The target was a bacterial LuxR family transcriptional regulator.

Target sequence: MKALLGTLLLAAAVPAAAGPAPASPLLGSWSVDLTRLPIPPEARPKSVTITYSDAGAGKWRADVVVMRPDGSKDHAESVYPLDGTSVPVTGNFEADTTAARLPEANVMIMALAKGGIPASTRIYAVAPDGKTMTETAVYFRDGQPVMRTNYFTRVK

Starting nanobody (VHH) binder, numbered sequentially: QVQLQESGGGSVQAGGSLKLSCAASGRTSRILLRGWFRQAPGQDREFVATISPGLYIDYADSVKGRFTISRDNAKNTGYLQMNSLKPEDTAVYYCAASRLFHTQLEEKFAYWGQGTQVTVSS

Predicted structure:
């Protein structure tokens, strides 16, 4: 009595790699809440929009567009890694270089400098709902720390 | 070298408005912070307002809500809009510029205009 044991070659399906971790909630476009700016309404810009986008190769792109009361625009842009490496910024009046780290998915720290002189540190934090972002700027004035927070709402 | 020139001074009645301008020429790339100071007769020169390249603005408490500082970097010009003027605002107004990003100390400003008179009558 010969029992023929058929070997079923089960092709081990390689589990589909888990989808990529959710993209950072910082990615997208953000509009400043003009009503919370500490300046009179007639002096406010018409809009301030920050766009963070994936530039590939582990880099992000930042675009900052300021529309002035007369309708003219300023546009600052940079492409940077998230490891703190200093890179050029174009169109920014405060800075010619930036460096950034992403210590948490919803938090980015950015250092701005001009001519090698520190201008400010910016901390961006997205709220748990993914719809609001704060920008806290930190700088020193005459030996005293100054911290200023602006508020942004997601546009897309 | 950087030269600063004020314009827009004059006389107004209390409650009136004036807009000062400060044109910069020369090596204007050396200018970071723009500011306004004022000096009333017999008084020390006092801080009025500053605006950084990143548009961070500081005001003296005595002018908050009435004065607005602005700058046009493409035109190398700074402005001070003065509303709800009081007799106590009577002074010579100086525009100034610094090579620092942030200061309110007059000794940290490297460049100064010659001043423009503002007179507010009651």
């Amino acid at each position: 009595m010969k029992a023929l044991l058929g070997t079923l070659l089960l092709a081990a399906a390689v589990p589909a790699a888990a989808g990529p971790a959710p993209a950072s909630p910082l990615l997208g476009s953000w509009s400043v809440d003009l009503t919370r700016l500490p300046i009179p309404p007639e002096a406010r810009p018409k809009s301030v929009t920050i766009t963070y986008s994936d530039a590939g190769a582990g880099k992000w792109r930042a675009d900052v567009v300021v529309m002035r009361p007369d309708g003219s625009k300023d546009h600052a842009e940079s492409v940077y890694p998230l490891d703190g490496t200093s890179v050029p910024v174009t169109g920014n009046f405060e800075a010619d270089t930036t460096a950034a780290r992403l210590p948490e998915a919803n938090v980015m720290i950015m250092a701005l400098a001009k001519g090698g002189i520190p201008a400010s540190t910016r901390i961006y934090a997205v709220a748990p709902d993914g719809k609001t972002m704060t920008e806290t700027a930190v700088y020193f004035r005459d030996g005293q720390p100054v911290m200023r927070t602006n508020y942004f709402t997601r546009v897309k | 070298q950087v030269q600063l020139q004020e314009s827009g001074g004059g006389s107004v009645q209390a409650g009136g408005s004036l807009k000062l301008s400060c044109a910069a020429s020369g090596r204007t790339s050396r200018i970071l912070l723009r500011g306004w100071f004022r000096q009333a007769p017999g008084q020390d020169r006092e801080f009025v307002a500053t605006i950084s390249p990143g548009l961070y603005i500081d005001y003296a408490d005595s002018v908050k809500g009435r004065f607005t500082i602005s700058r046009d970097n493409a035109k190398n010009t700074g402005y001070l809009q003065m509303n709800s003027l009081k007799p106590e605002d009577t002074a010579v107004y100086y525009c100034a510029a610094s090579r620092l990003f942030h200061t309110q100390l007059e000794e940290k400003f490297a460049y100064w205009g010659q001043g423009t008179q503002v007179t507010v009558s009651s």

All structures and outcomes were computed predictions, and none was measured in an assay.

In silico, the binder substitution D58F lowered affinity for the target. D58, in CDR2, had formed salt bridges with target R141 and R148, whereas the variant could not be docked with confidence. A neutral aromatic ring presumably could not replace a carboxylate beside two arginines.

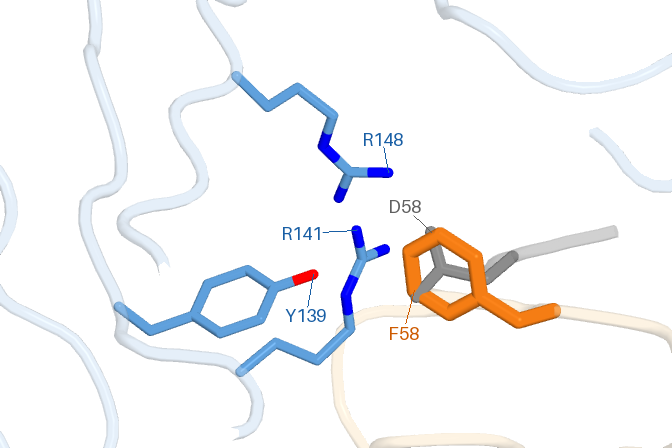
D58F near target R141 and R148, with the old side chain gray, the new one orange and target residues blue. Here and below, any dashes link polar atoms that lie close in one sampled model; only those that persist from model to model count as bonds in the text.

Two substitutions were made in CDR3, F101H and L105K, and predicted binding improved. H101 kept the phenylalanine's contacts with target E94 and A119 but lost I117, while K105 lay against target D142 as the leucine had. Binder Y56 no longer packed against target R122. More polar side chains may have suited the two acidic neighbors, though neither substitution was tested alone. This variant became the current lead.

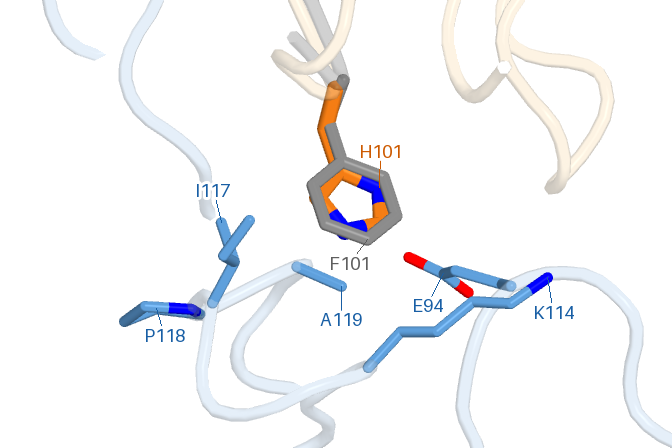
F101H with target E94, I117 and A119.

With D58K and H101N installed, the binder was predicted to be far inferior to the current lead. No reliable complex emerged. Lysine probably turned the attraction to target R141 and R148 into repulsion, and asparagine removed the ring that had touched target E94 and A119.

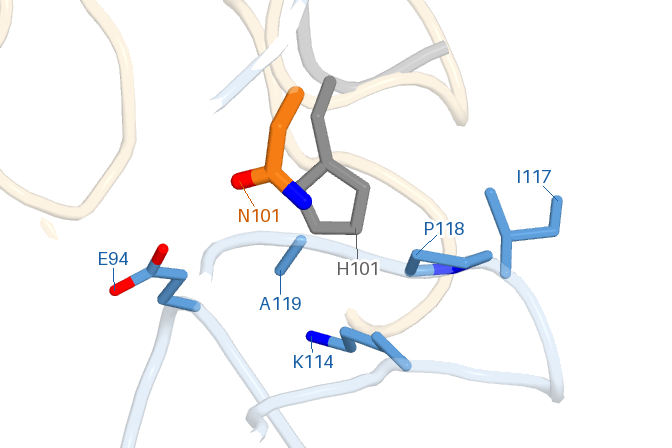
H101N with target E94 and A119.

In silico, H101R with H102Y sharply lowered affinity. The model found no dependable placement for the variant. The binder's histidines had rested against target E94 and A119 (H101) and Y139 and R141 (H102), where larger replacements may not have fitted.

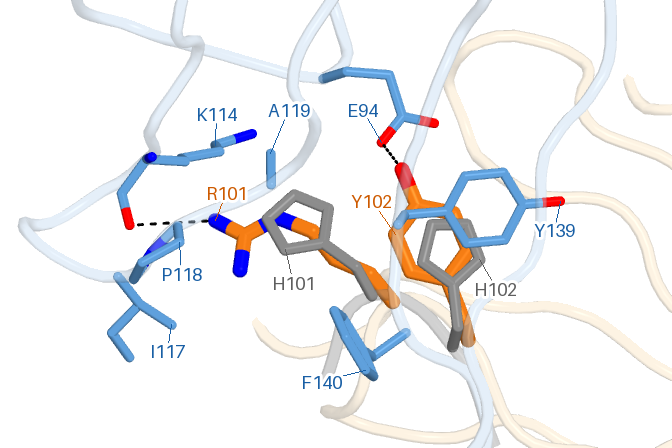
H101R and H102Y with target E94, A119 and Y139.

The CDR2 substitution Y56F was made, and the predicted outcome was an improvement in binding. Removing the hydroxyl cost a hydrogen bond to target R122, but the ring now lay against that residue and retained its contacts with target A137, Y139 and R148. The site appeared to reward the aromatic ring more than the polar group. Y56F was carried forward.

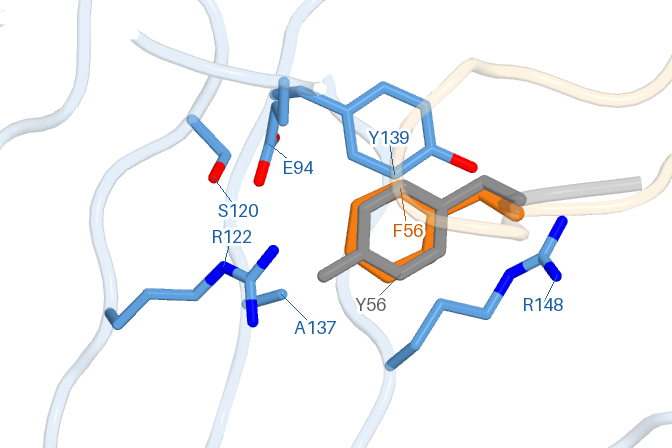
Y56F with target R122, A137, Y139 and R148.

With H102L and T103Y installed, the modelled binder was much weaker than the current lead. Its position on the target was uncertain. Losing either the H102 ring beside target Y139 and R141 or the T103 hydrogen bond to target D142 could have been responsible.

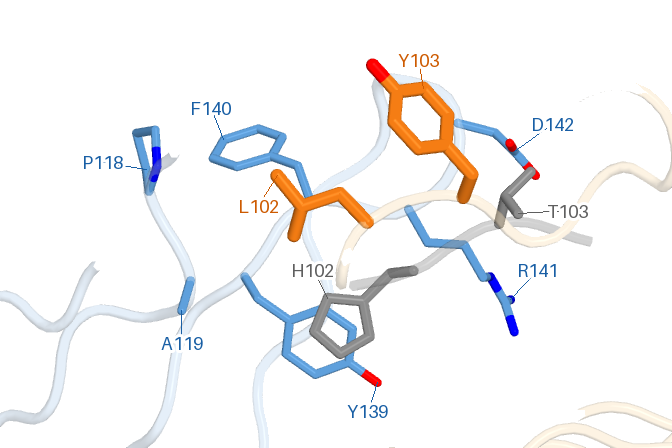
H102L and T103Y with target Y139, R141 and D142.

In silico, R34M, L55W and E106V together left affinity about the same. In CDR2, L55 had only grazed target I39, while the larger W55 made nonpolar contact with both I39 and the helical A43. Binder positions 34 and 106 had no stable target contact before or after. The added packing brought no net gain, and the current lead was retained.

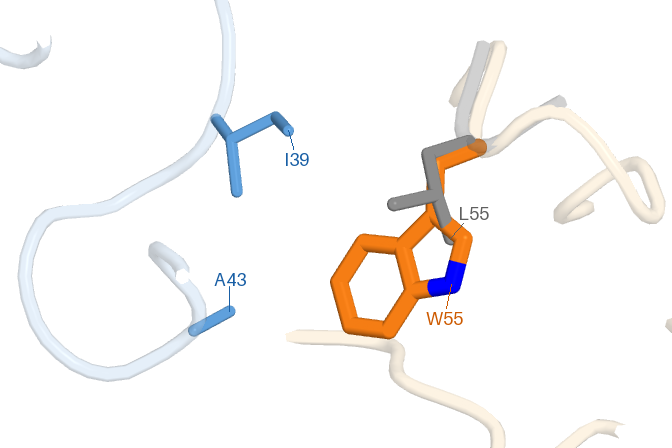
L55W with target I39 and A43.

Three substitutions were made, L32S, G54A and Q104R, and predicted binding improved. In CDR1, the smaller S32 largely withdrew from target K114, which gained a backbone hydrogen bond with binder I31 and a contact with binder H101. The added methyl of A54 settled against target E94. R104 kept the backbone hydrogen bond to target D142 but placed a positive charge near target R141. The new contacts may have outweighed that repulsion, although no single substitution could be credited. All three entered the current lead.

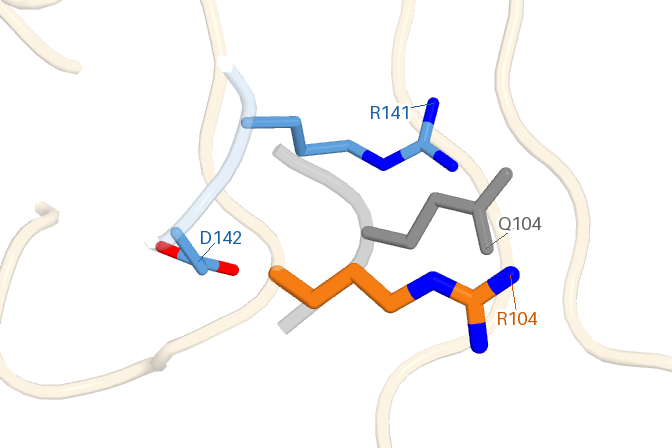
Q104R with target R141 and D142.

With P53N and T103I installed, the binder was predicted to be far inferior. No trustworthy binding arrangement was found. The rigid P53 ring in CDR2 had sat against target F93 and E94, and isoleucine lacked the hydroxyl with which T103 could bond to target D142. Either loss may have mattered.

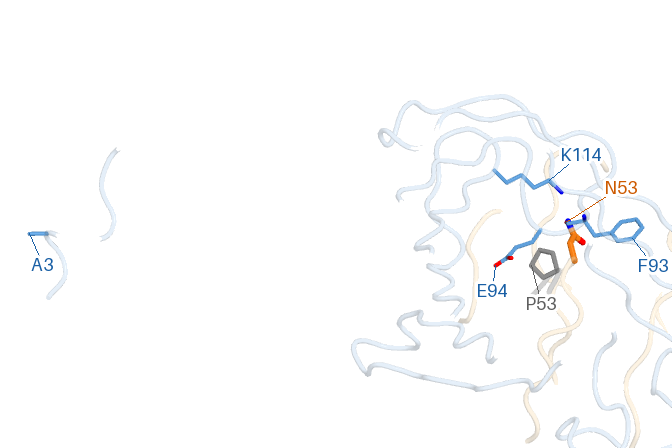
P53N with target F93 and E94.

In silico, R34M with L55W raised affinity. Where L55 had made no lasting contact, W55 reached target I39 and A43, and both W55 and binder A54 gained backbone hydrogen bonds to target R148. M34 remained out of contact. The pair had been neutral alongside E106V in an earlier lead, so the difference could reflect either the retention of E106 or the intervening substitutions. Both R34M and L55W were carried forward.

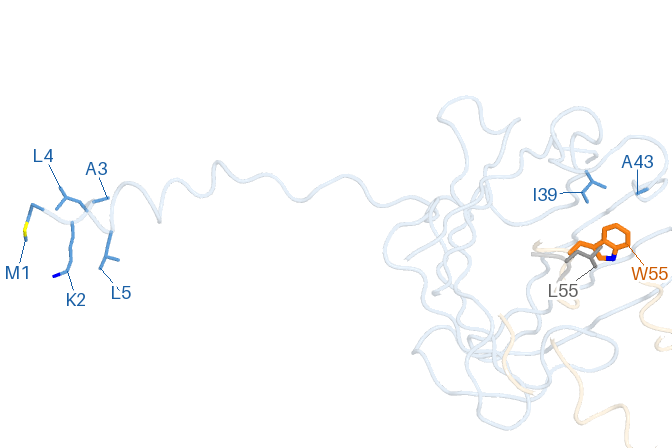
L55W with target I39 and A43.

The substitutions P53L and T103V were made, and predicted binding declined steeply. L53 kept the contacts with target F93 and E94 and added K114, but V103, similar in shape to threonine, could not hydrogen-bond to target D142. Binder H101 traded target E94 for packing and a hydrogen bond at I117, and W55 lost its bond to target R148. The new contacts apparently did not offset these losses.

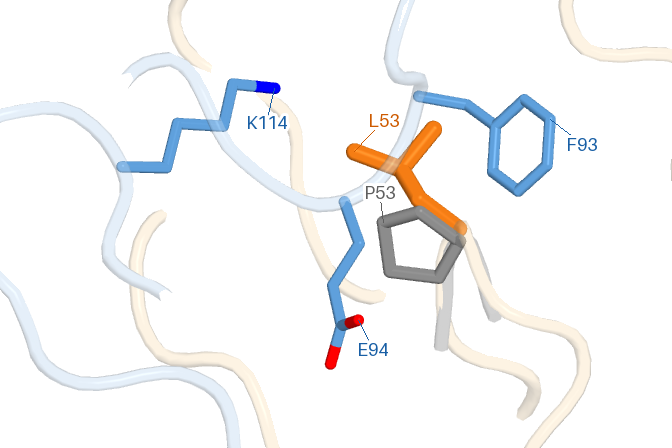
P53L with target F93, E94 and K114.

With S29T, S32F and F56S installed, the modelled binder was far weaker. F32 gained contact with target K114 and I117, while T29 lost a marginal contact with K114. S56 touched only target Y139, giving up A137 and R148. The backbone hydrogen bonds of binder I31, A54 and W55 all disappeared, suggesting that both CDR1 and CDR2 were less well seated.

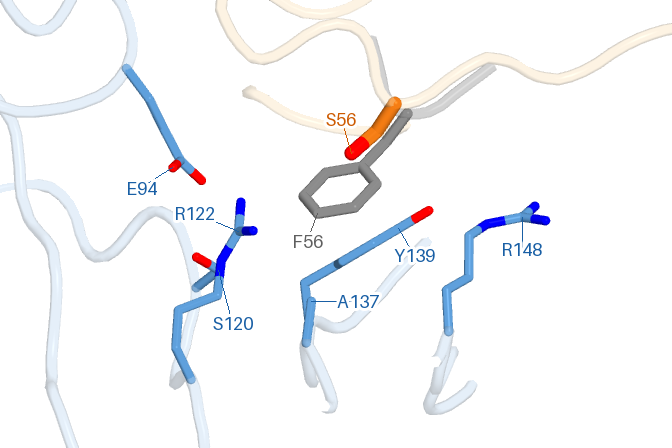
F56S with target A137, Y139 and R148.

In silico, F56Y, R99K and H101F together greatly lowered affinity. Y56 kept the same target neighbors, K99 touched target I117 as the arginine had, and F101 added contacts with target I117 and P118. These contacts did not explain the decline, but two of the substitutions reversed changes from earlier favorable variants.

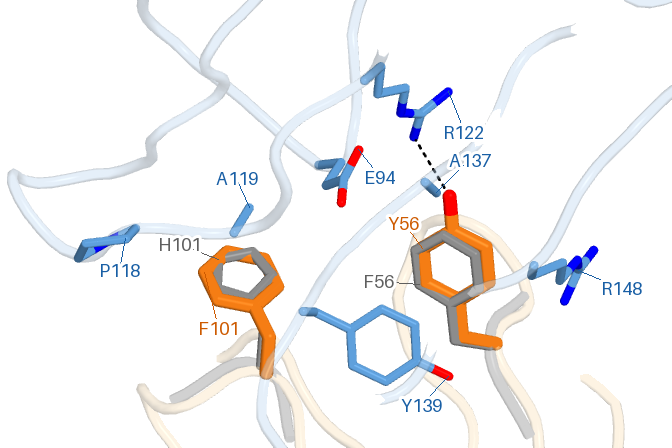
F56Y and H101F with target P118, A119, A137, Y139 and R148.

The substitutions S32T and F56L were made, and the predicted outcome was a decline in binding. T32, like serine, only brushed target K114. L56 touched target Y139 and V146 but left A137 and R148. Binder A54 lost its contact with target E94, and H101 exchanged packing against target E94 and K114 for hydrogen bonds to the backbone of E94 and P118. An aliphatic side chain seemed a poor replacement for the flat ring at position 56.

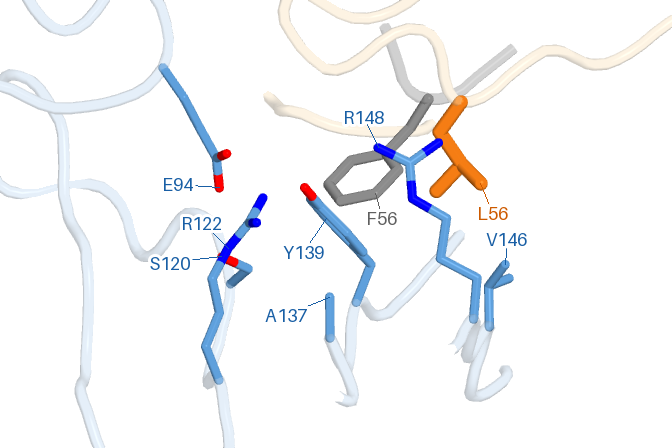
F56L with target A137, Y139, V146 and R148.

With P53Y and R104N installed, the binder was predicted to be much poorer. Y53 stayed against target F93 and hydrogen-bonded to target D74, but left E94. N104 bonded to target D142 and removed the like-charge pairing with R141. Binder A54, N73 and R99 lost contact with target E94, F93 and I117, respectively, although binder L100 gained I117. The bulky tyrosine may have displaced its neighbors.

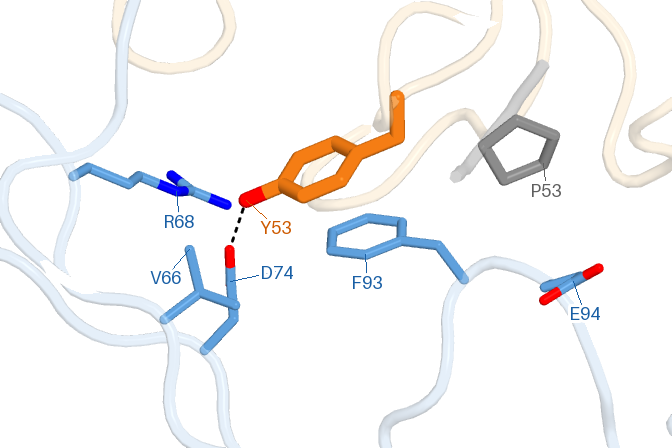
P53Y with target D74, F93 and E94.

In silico, W55F, F56Y and H101F together lowered affinity. The smaller F55 lost target A43 and scarcely reached I39, and the backbone hydrogen bonds from binder positions 54 and 55 to target R148 vanished. Y56 regained its bond to target R122, and F101 again added target I117 and P118, but these gains did not appear to compensate.

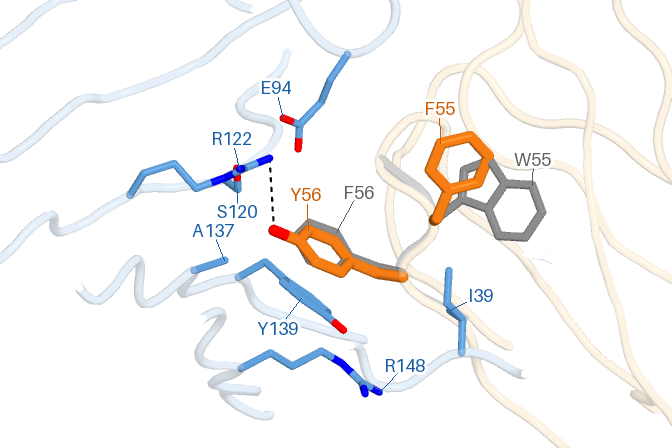
W55F and F56Y with target I39, R122, Y139 and R148.

The substitutions F56S and T103V were made, and predicted binding fell sharply. S56 hydrogen-bonded to target Y139 but lost A137 and R148, and binder A54 also lost its bond to R148. Binder V103, R104 and K105 all disengaged from target D142, while framework T68 gained contact with target P40. The variant probably weakened anchoring through both CDR2 and CDR3.

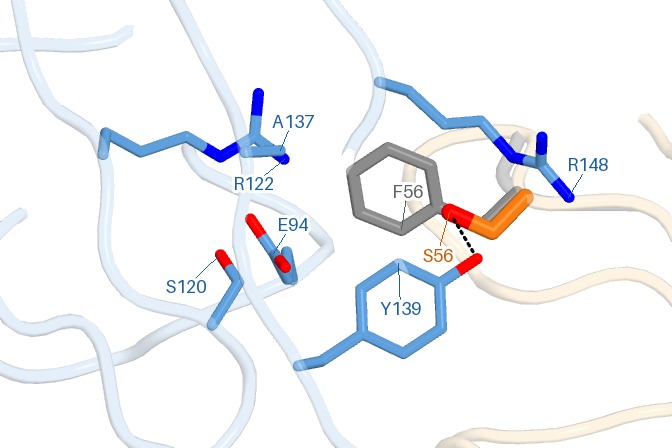
F56S with target A137, Y139 and R148.

With L100V and K105N installed, the modelled binder was roughly equivalent to the current lead. V100 was as peripheral to target I117 as the leucine had been, and N105 replaced packing against target D142 with a hydrogen bond. Position 105 therefore seemed not to require a positive charge. Neither substitution was kept.

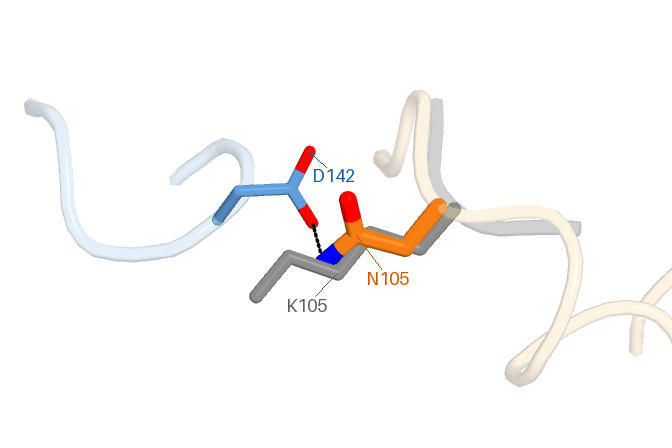
K105N with target D142.

The best design overall carried L32S, R34M, G54A, L55W, Y56F, F101H, Q104R and L105K. It had a confidently modelled interface and was predicted to bind far better than the starting nanobody.

Final sequence: QVQLQESGGGSVQAGGSLKLSCAASGRTSRISLMGWFRQAPGQDREFVATISPAWFIDYADSVKGRFTISRDNAKNTGYLQMNSLKPEDTAVYYCAASRLHHTRKEEKFAYWGQGTQVTVSS

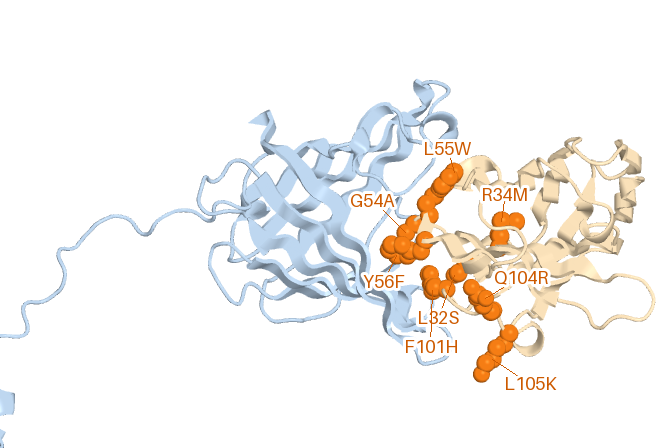
The final complex, with the target pale blue, the binder pale orange and side chains that differ from the start as orange spheres.

For this target, the predictions favored an interface carried mainly by CDR2 and CDR3. The clearest preferences, from single substitutions, were an acidic binder residue at 58, facing target R141 and R148, and phenylalanine over tyrosine at 56, against target A137, Y139 and R148. Combined substitutions pointed to proline at 53 and alanine at 54 by target F93 and E94, tryptophan at 55 against target I39 and A43, and a small residue at 32 near target K114. In CDR3, they favored histidines at 101 and 102, along target E94, A119, Y139 and R141, and threonine at 103 to hydrogen-bond with target D142. Binder positions 100 and 105 appeared more tolerant.

The predictions argued against removing the charge at 58, losing the ring at 56, or replacing P53, H101, H102 or T103, although those four were only ever replaced in combination. Additional contacts often accompanied weaker predicted binding, particularly when existing hydrogen bonds to target R148 or D142 were lost.